The target is a SWIM zinc finger family protein from unclassified Endozoicomonas, possibly a single domain of it.

Target: MHSLNPDLIDLFRAKTAQRGVDYFRRNKVISLELDDETGILSGQVKGSEGRVYLVDIELNPYPDDPAEDAVSGTCTCPIQFNCKHVCALMLRAEKHFGRGSN

Starting antibody Fv (numbered sequentially along each chain; H: and L: mark heavy and light residues, while target residues have no prefix): VH: QVQLQQPGADLVRPGVSVKLSCKASGYTFTSYDMNWVKQRPGQGLEWIGMINPGSGKARLSQKFKDKATLTVDKSSSTAYMQLSSPTSEDSAVYYCAREGDFTPGFSYWGQGTLVTVSA VL: DIVLTQSPASLTVSLGQRATISCRASKSFKRRKFNFAEWYQQKPGQPPKLLIYRNSNLESGIPARFSGSGSRTDFTLTINPVEADDVATYYCQQYYSFLYTFGGGTKLEIK

In silico complex, binder last:
């Protein structure tokens, strides 16, 4: 509906981002928690066939090396790393914590 | 049924830029990054870069930042790689390749274009 | 930059034997929980063919005698048993933060 932050989408490969946007728009993210002290974002994302995946994301895990991943997301899904569920959780978090997205 | 079509060969004069093509079919062109890989005769594989055909955003390896330019034409589902100021070091087979559905690994490859830069 | 070092550079085995090819990354991504390698087979005059993705997952259509393992900086492709059709050059690959790197290749020969 509203424009998505292209800087966030560009953190993922094309197909991953497309699938993540789809999951975000279909409300597949069912829980979200940010630990302000560690900067770890956690949440639950619905998958197919009644499965729920647990996602943990470390934002900017290598602040001293701009060539490293800006996002390090793990997921209990078979892809395990920086998957569509990670992307969907990131989009949900930006909407939730961004002042203009309420 | 995914296919990546490349011309088999291209003879190039030194210093004259060349633009290689990779025509995609059998999938939604804008949904997957397109990759380019160089292989000199008898040598290994070198990744050149990738382009997101939806956004047009390209990312190049450090080695190829001043050598290659990646573009796309969405209307013809064709990716392009332009080699600037070719030298004999640019004589190689150039592949286009697409990632798999569930892996960043390259599940689909073109047959490659043999570029020969005349001395 | 990540450098992938494959060993051996060439390998000669008998039909029916086990072949083991190693791939070592020059650095580990310290905070990333998963480090993945992909493996390719390439025969002369052909593009590479994906065999194994994310360390140990077999690509569709690839025989089960190909297997992969590894973690952090050390990755292994195993062919067991080796068949005549396996004569090829094998490459490992890593994806890291929108950058791909290939290993130098391992040429497999019979006898």
């Amino acid at each position: 509906m509203h424009s998505l932050n292209p800087d966030l989408i560009d953190l993922f490969r094309a197909k991953t981002a497309q699938r993540g946007v789809d999951y975000f728009r279909r409300n597949k993210v069912i829980s979200l928690e940010l630990d302000d002290e560690t900067g770890i974002l956690s949440g639950q994302v619905k998958g197919s066939e009644g499965r729920v995946y647990l996602v943990d994301i470390e934002l900017n895990p290598y602040p001293d090396d701009p060539a490293e991943d800006a996002v390090s997301g793990t997921c209990t899904c078979p892809i395990q790393f920086n998957c569509k569920h990670v992307c969907a959780l990131m989009l949900r978090a930006e909407k939730h914590f961004g002042r203009g997205s309420n | 049924q995914v296919q990546l079509q490349q011309p088999g060969a291209d003879l190039v004069r030194p210093g004259v830029s060349v633009k290689l093509s990779c025509k995609a079919s059998g999938y939604t062109f804008t949904s997957y990054d397109m990759n380019w890989v160089k292989q000199r005769p008898g040598q290994g594989l070198e990744w050149i870069g990738m382009i997101n055909p939806g956004s047009g955003k390209a990312r190049l390896s450090q080695k190829f930042k001043d050598k290659a330019t990646l573009t796309v034409d969405k209307s013809s589902s064709t990716a392009y790689m332009q080699l600037s100021s070719p030298t004999s070091e640019d004589s190689a087979v150039y592949y286009c390749a697409r990632e798999g559905d569930f892996t960043p690994g390259f599940s689909y490859w073109g047959q490659g274009t043999l570029v020969t830069v005349s001395a | 930059d990540i450098v992938l070092t494959q060993s051996p550079a060439s390998l000669t085995v008998s039909l029916g034997q086990r072949a083991t090819i190693s791939c070592r990354a020059s650095k580990s991504f310290k905070r990333r929980k998963f480090n993945f390698a992909e493996w390719y087979q390439q025969k002369p005059g052909q593009p590479p063919k994906l065999l194994i993705y994310r360390n140990s997952n077999l690509e569709s259509g690839i025989p089960a005698r190909f297997s992969g393992s590894g973690s952090r900086t050390d990755f292994t492709l195993t062919i067991n048993p080796v068949e005549a059709d396996d004569v090829a050059t094998y490459y490992c690959q890593q994806y890291y933060s929108f950058l791909y790197t290939f290993g130098g290749g391992t040429k497999l020969e019979i006898k």

All structures and outcomes here are model predictions rather than experimental results.

Problem: Where does H:Asp33 to Leu, in CDR-H1, stand against the starting design, the current lead, in predicted binding?

Solution: Far behind. The aspartate rests against the target's helical Ala14 and hydrogen-bonds to its backbone. Leucine's side chain cannot make that bond, a plausible cause, though the mutant cannot be placed reliably.

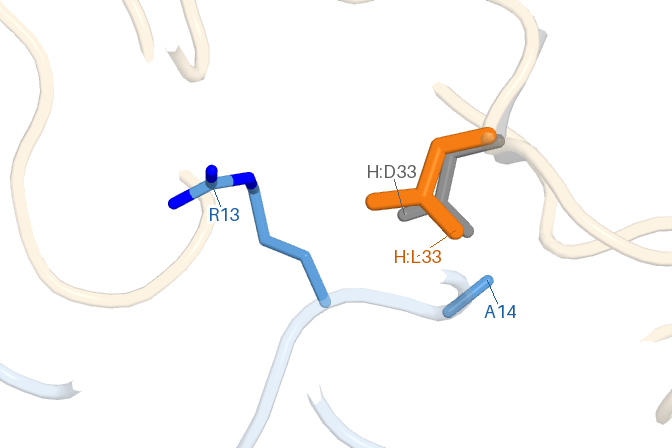
H:Asp33 to Leu near Arg13 and Ala14, overlaid on the earlier pose, with the old side chain gray, the new orange and target residues blue. Each close-up shows one of several predicted models, with close polar atoms joined by dashes; some don't hold up in repeat predictions, and the text doesn't count them.

Problem: Is H:Ser31 to Ile (CDR-H1) with H:Asp101 to Ile (CDR-H3) predicted to bind more tightly or more loosely than the current lead?

Solution: Much more loosely. H:Ser31 hydrogen-bonds to Lys15 and Gln18, and the H:Asp101 backbone to Arg19. Greasy side chains may suit this polar helix poorly, but the pose is uncertain and neither substitution is isolated.

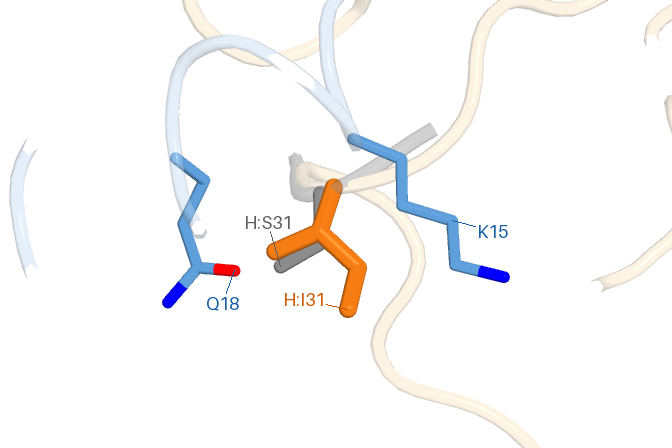
H:Ser31 to Ile, with Lys15 and Gln18.

Problem: Which way should H:Tyr32 to Glu (CDR-H1) with L:Arg54 to Asp (CDR-L2) shift affinity?

Solution: Sharply downward, by prediction. The tyrosine lies against Lys15, while the arginine bonds to the Pro78 backbone and touches Ile79. The acids probably replace neither role, although no dependable pose emerges.

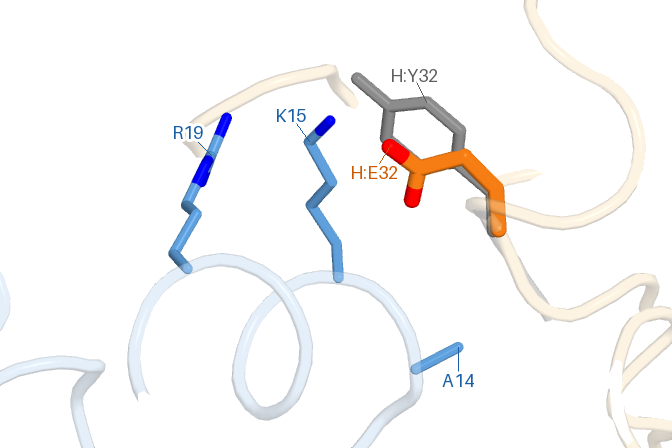
H:Tyr32 to Glu near Ala14, Lys15 and Arg19, overlaid on the earlier pose.

Problem: How does L:Phe98 to Arg, in CDR-L3, compare with the current lead?

Solution: It comes out ahead in modelled binding and becomes the current lead. Phenylalanine touches Leu11, Phe12 and Arg13. Arginine keeps the Leu11 contact and hydrogen-bonds to the Asp10 backbone, while H:Arg59 gains a salt bridge to Asp10. Positive charge near this acid apparently outweighs losing the contact of H:Phe102 with Ile79 and the bridge from L:Lys27 to Asp65.

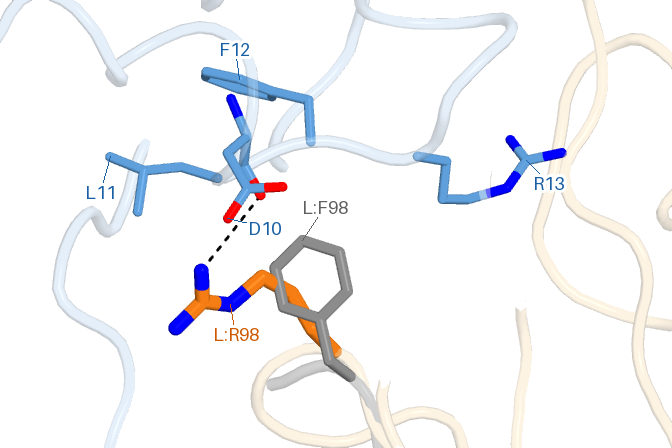
L:Phe98 to Arg, with Asp10, Leu11, Phe12 and Arg13.

Problem: Does H:Tyr32 to Gly tighten or loosen predicted binding?

Solution: It loosens it greatly. Glycine only grazes Ala14 and Lys15, and H:Ser31 loses its bond to Gln18. Lys15 gains a salt bridge with H:Asp101 but also lies near the like-charged H:Arg98. The ring seems to provide a needed shelf for the lysine.

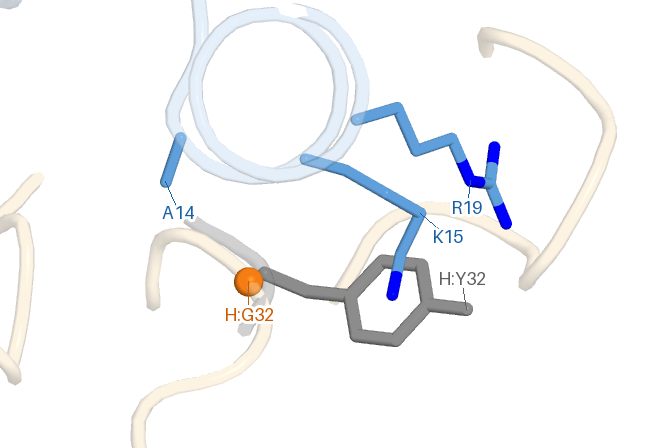
H:Tyr32 to Gly, with Ala14, Lys15 and Arg19.

Problem: In which direction does L:Lys30 to Asp with L:Arg32 to Gly, both in CDR-L1, move expected affinity?

Solution: Upward, and both are carried forward. Position 30 trades contact with Tyr62 for a hydrogen bond to Ser72, on a target strand, and contact with Phe81. Position 32 gives up Phe81 and a salt bridge to Asp69. Glycine may let the loop resettle, but the credit belongs to the pair.

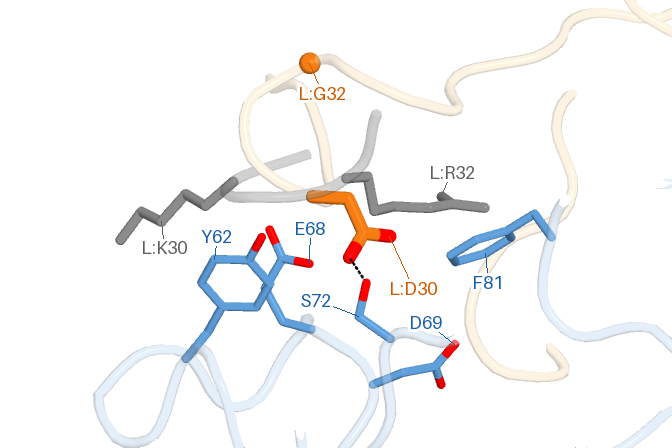
L:Lys30 to Asp and L:Arg32 to Gly, with Tyr62, Glu68, Asp69, Ser72 and Phe81.

Problem: Where does H:Phe102 to Trp (CDR-H3) with L:Arg54 to Ile stand in predicted binding?

Solution: Far behind the current lead. Tryptophan still leans on Arg19, but the backbone bond to Arg13 passes to H:Thr103. Isoleucine loses the arginine's hold on Ile79 and its backbone, and L:Arg98 loses a salt bridge to Asp10. Either substitution could be responsible.

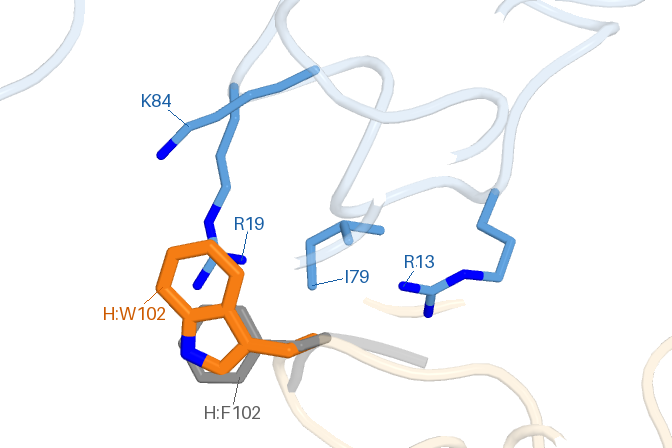
H:Phe102 to Trp, with Arg13, Arg19, Ile79 and Lys84.

Problem: Would H:Asp33 to Leu with L:Ser97 to Phe (CDR-L3) bind more tightly or more loosely?

Solution: Far more loosely, in a prediction that yields no trustworthy pose. The side chains that bond to the Ala14 backbone and to Asp69 are both gone. The leucine already fared badly alone, so little is learned about the phenylalanine.

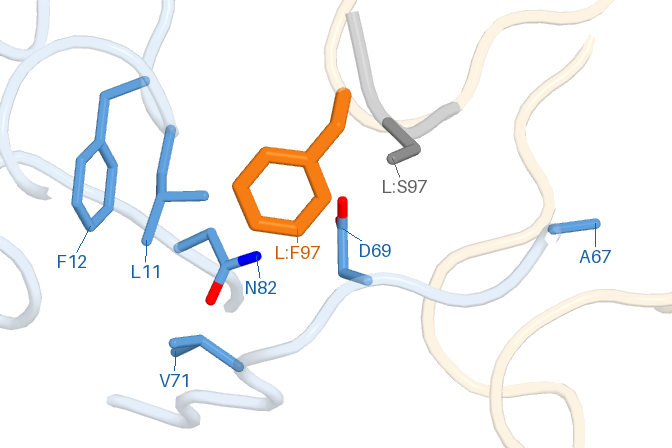
L:Ser97 to Phe near Leu11, Phe12, Ala67, Asp69, Val71 and Asn82, overlaid on the earlier pose.

Problem: How does L:Phe34 to Ile (CDR-L1) with L:Arg98 to Gly shift computed affinity?

Solution: Steeply downward. Isoleucine still meets Thr74 and Phe81, but glycine abandons Leu11 and the salt bridge to Asp10, and H:Arg59 loses its Asp10 bridge too. That points toward position 98, without clearing the isoleucine.

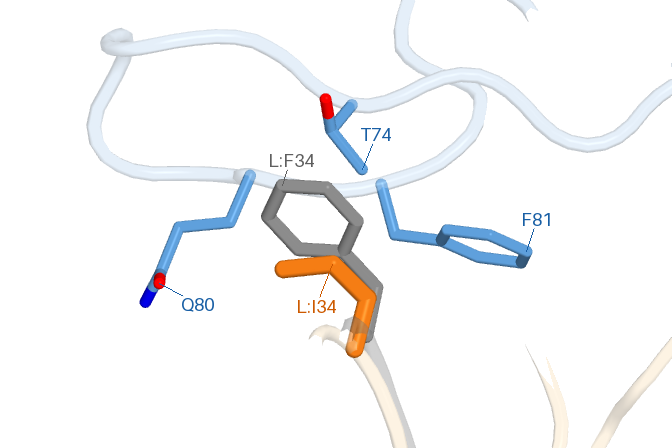
L:Phe34 to Ile near Thr74, Gln80 and Phe81, with the old binder overlaid on the new pose.

Problem: Where does H:Gly100 to Pro, in CDR-H3, place relative to the current lead?

Solution: Ahead in predicted binding, so it becomes the current lead. Glycine only brushes Arg13, whereas proline's backbone hydrogen-bonds to it. H:Asp101 adds its own backbone bond to Arg13 and settles against Arg19 in a salt bridge. Proline likely stiffens the loop in a shape that fits both arginines.

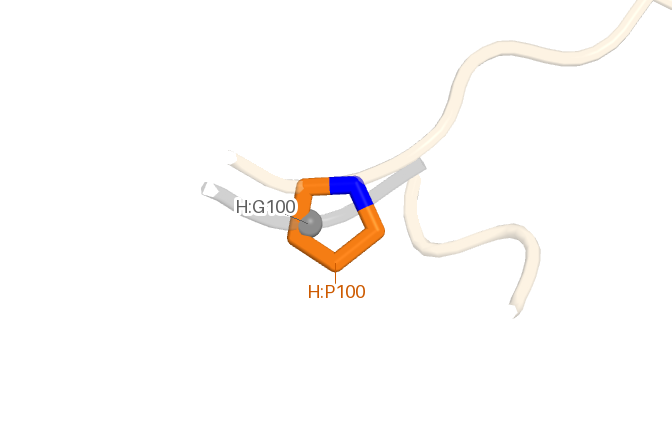
H:Gly100 to Pro, with no target residue near enough to draw.

Problem: Is H:Pro104 to Thr, in the same loop, expected to bind more tightly or more loosely?

Solution: More loosely. The proline ring sits against Arg13, which threonine scarcely reaches, and H:Asp101 no longer nestles against Arg19. Both the ring's surface and its rigidity may matter.

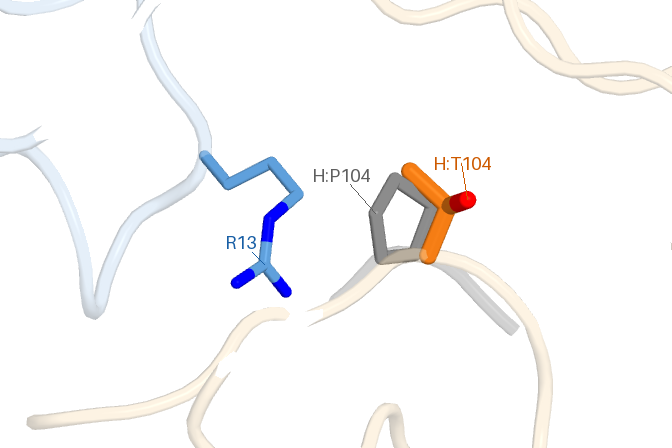
H:Pro104 to Thr, with Arg13.

Problem: Which way does H:Asp101 to Glu move predicted affinity?

Solution: Neither way appreciably, and the aspartate stays. Glutamate keeps the backbone bond to Arg13 but leaves Arg19 to lie against Lys15, while H:Phe102 gains a backbone bond to Arg13. The Arg19 salt bridge appears replaceable.

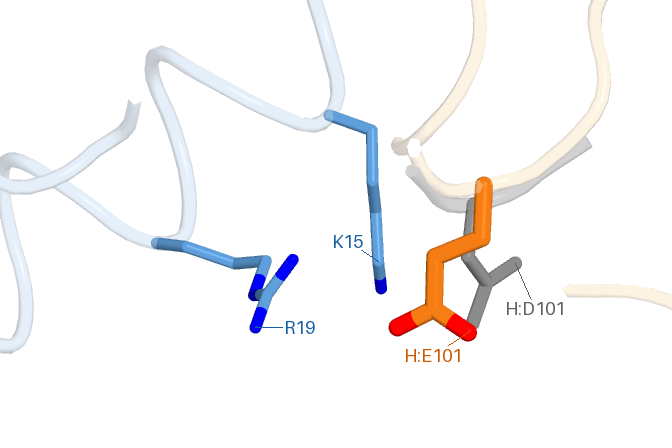
H:Asp101 to Glu, with Lys15 and Arg19.

Problem: How does H:Pro104 to Gln rank in modelled binding?

Solution: Behind the current lead. Like threonine, glutamine makes little contact with Arg13. H:Asp101 loses its Arg13 bond and its close fit with Arg19, again suggesting that proline supports the loop's shape.

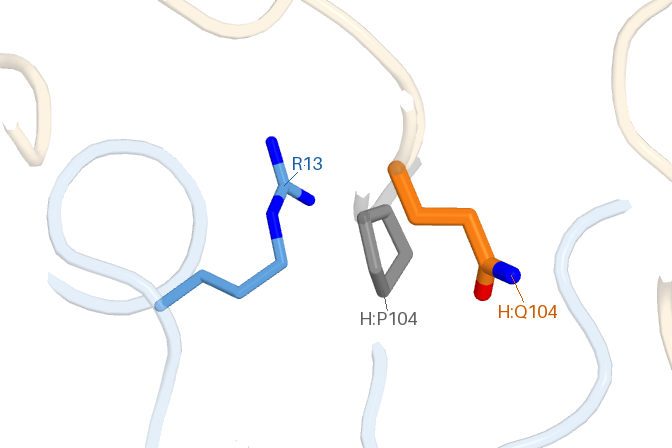
H:Pro104 to Gln, with Arg13.

Problem: Does H:Asp33 to Ala with H:Phe102 to Asp make predicted binding tighter or looser?

Solution: Looser. The new aspartate bridges to Arg19, where phenylalanine only rested, bonds to Arg13 through its backbone and touches Ile79. Alanine, however, forfeits the Ala14 backbone bond. That loss may dominate, though the two substitutions are not separated.

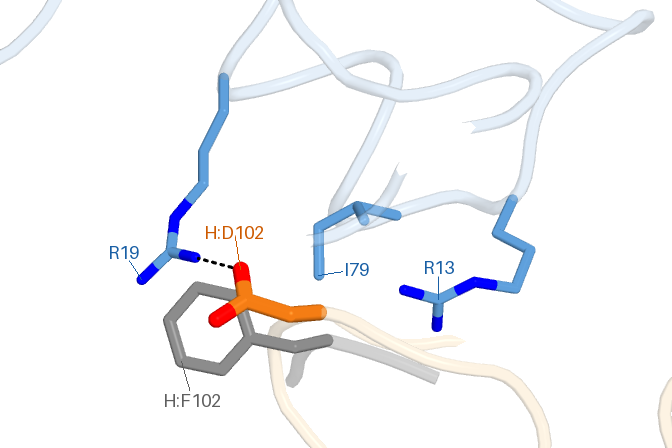
H:Phe102 to Asp, with Arg13, Arg19 and Ile79.

Problem: What shift in affinity is expected from H:Tyr32 to Gln with L:Phe29 to Leu (CDR-L1)?

Solution: A large drop. Glutamine still touches Lys15, but H:Ser31 loses Gln18 and H:Asp101 swaps Arg19 for Lys15. Leucine loses only a glancing contact with Tyr62. The resemblance to the H:Tyr32 to Gly mutant suggests, without proving, that the missing tyrosine ring is the cause.

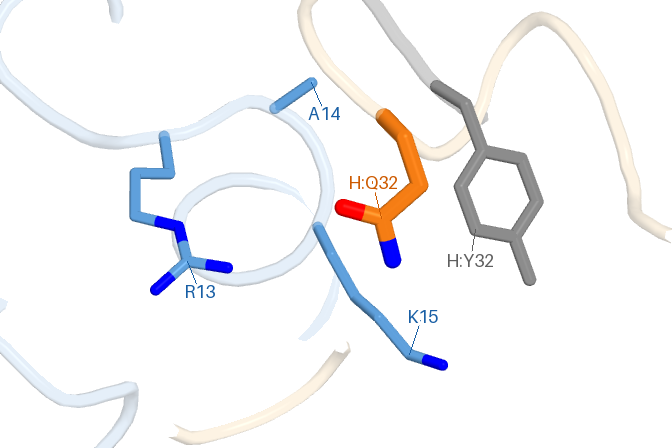
H:Tyr32 to Gln, with Arg13, Ala14 and Lys15.

Problem: Where does H:Tyr32 to Gly with L:Ser97 to Gly stand in predicted binding?

Solution: Far behind the current lead, with an unresolved pose. The serine only skims Ala70, whereas the tyrosine supports Lys15. Removing that ring was very costly by itself earlier and could explain this result.

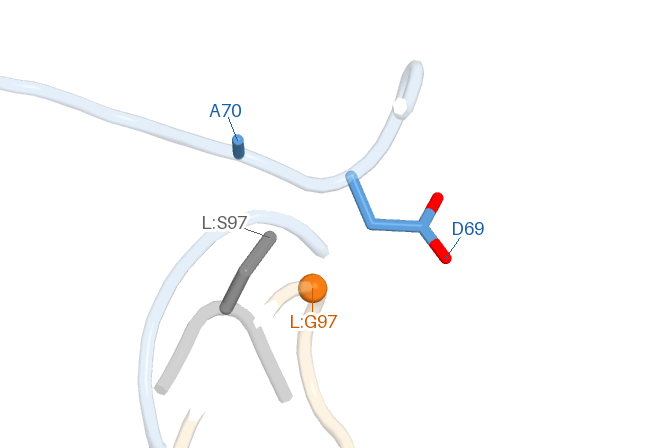
L:Ser97 to Gly, with Asp69 and Ala70.

Problem: Is L:Arg31 to Leu, in CDR-L1, computed to bind more tightly or more loosely?

Solution: Neither; it does about as well, and the arginine stays. Leucine gives up the salt bridge to Glu58 and finds no lasting partner, so that bridge probably contributes little.

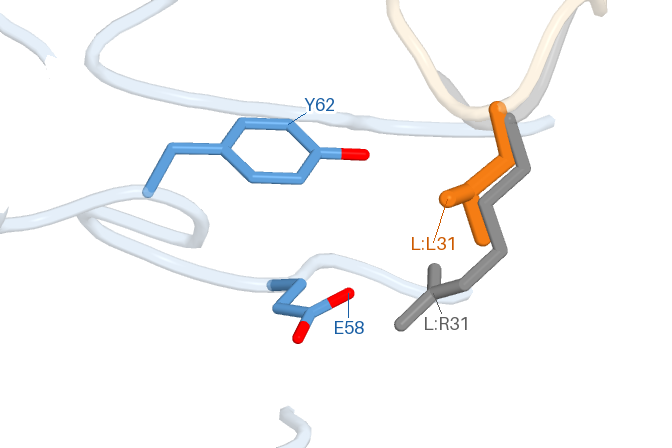
L:Arg31 to Leu, with Glu58 and Tyr62.

The best design carries L:Phe98 to Arg, L:Lys30 to Asp, L:Arg32 to Gly and H:Gly100 to Pro. It has a confidently modelled interface and is predicted to bind far better than the start.

Final sequence: VH: QVQLQQPGADLVRPGVSVKLSCKASGYTFTSYDMNWVKQRPGQGLEWIGMINPGSGKARLSQKFKDKATLTVDKSSSTAYMQLSSPTSEDSAVYYCAREPDFTPGFSYWGQGTLVTVSA VL: DIVLTQSPASLTVSLGQRATISCRASKSFDRGKFNFAEWYQQKPGQPPKLLIYRNSNLESGIPARFSGSGSRTDFTLTINPVEADDVATYYCQQYYSRLYTFGGGTKLEIK

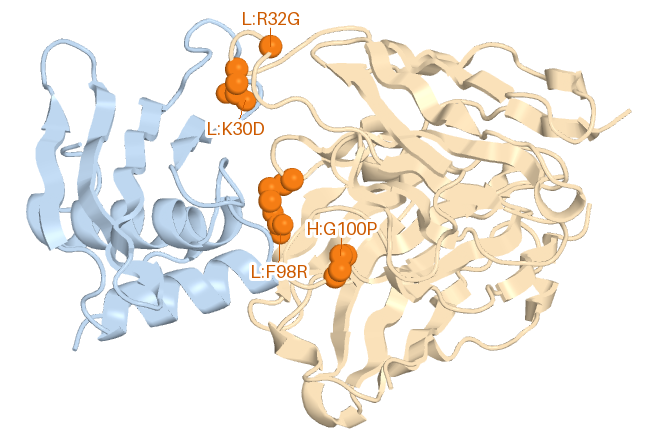
The final complex, with the target pale blue, the binder pale orange and side chains differing from the start as orange spheres.

The predictions favor a binder that grips the target from Asp10 to Arg19. They call for an aromatic ring against Lys15 (H:Tyr32), a small polar partner for the Ala14 backbone (H:Asp33), and positive charge at Asp10 (L:Arg98 and H:Arg59). Around Arg13 they prefer a loop shaped by H:Pro100 and H:Pro104, offering backbone hydrogen bonds and the H:Glu99 salt bridge, with either acid acceptable at H:101.

On the neighboring patch, they favor L:Asp30 paired with L:Gly32 near Ser72 and Phe81. L:Arg54 at Ile79 and L:Phe34 at Thr74 and Phe81 are worth keeping, though neither is tested alone. The changes to avoid are removing the H:Tyr32 ring, making H:33 nonpolar and replacing H:Pro104 with a polar residue. Salt bridges to Glu58 and Arg19 appear optional.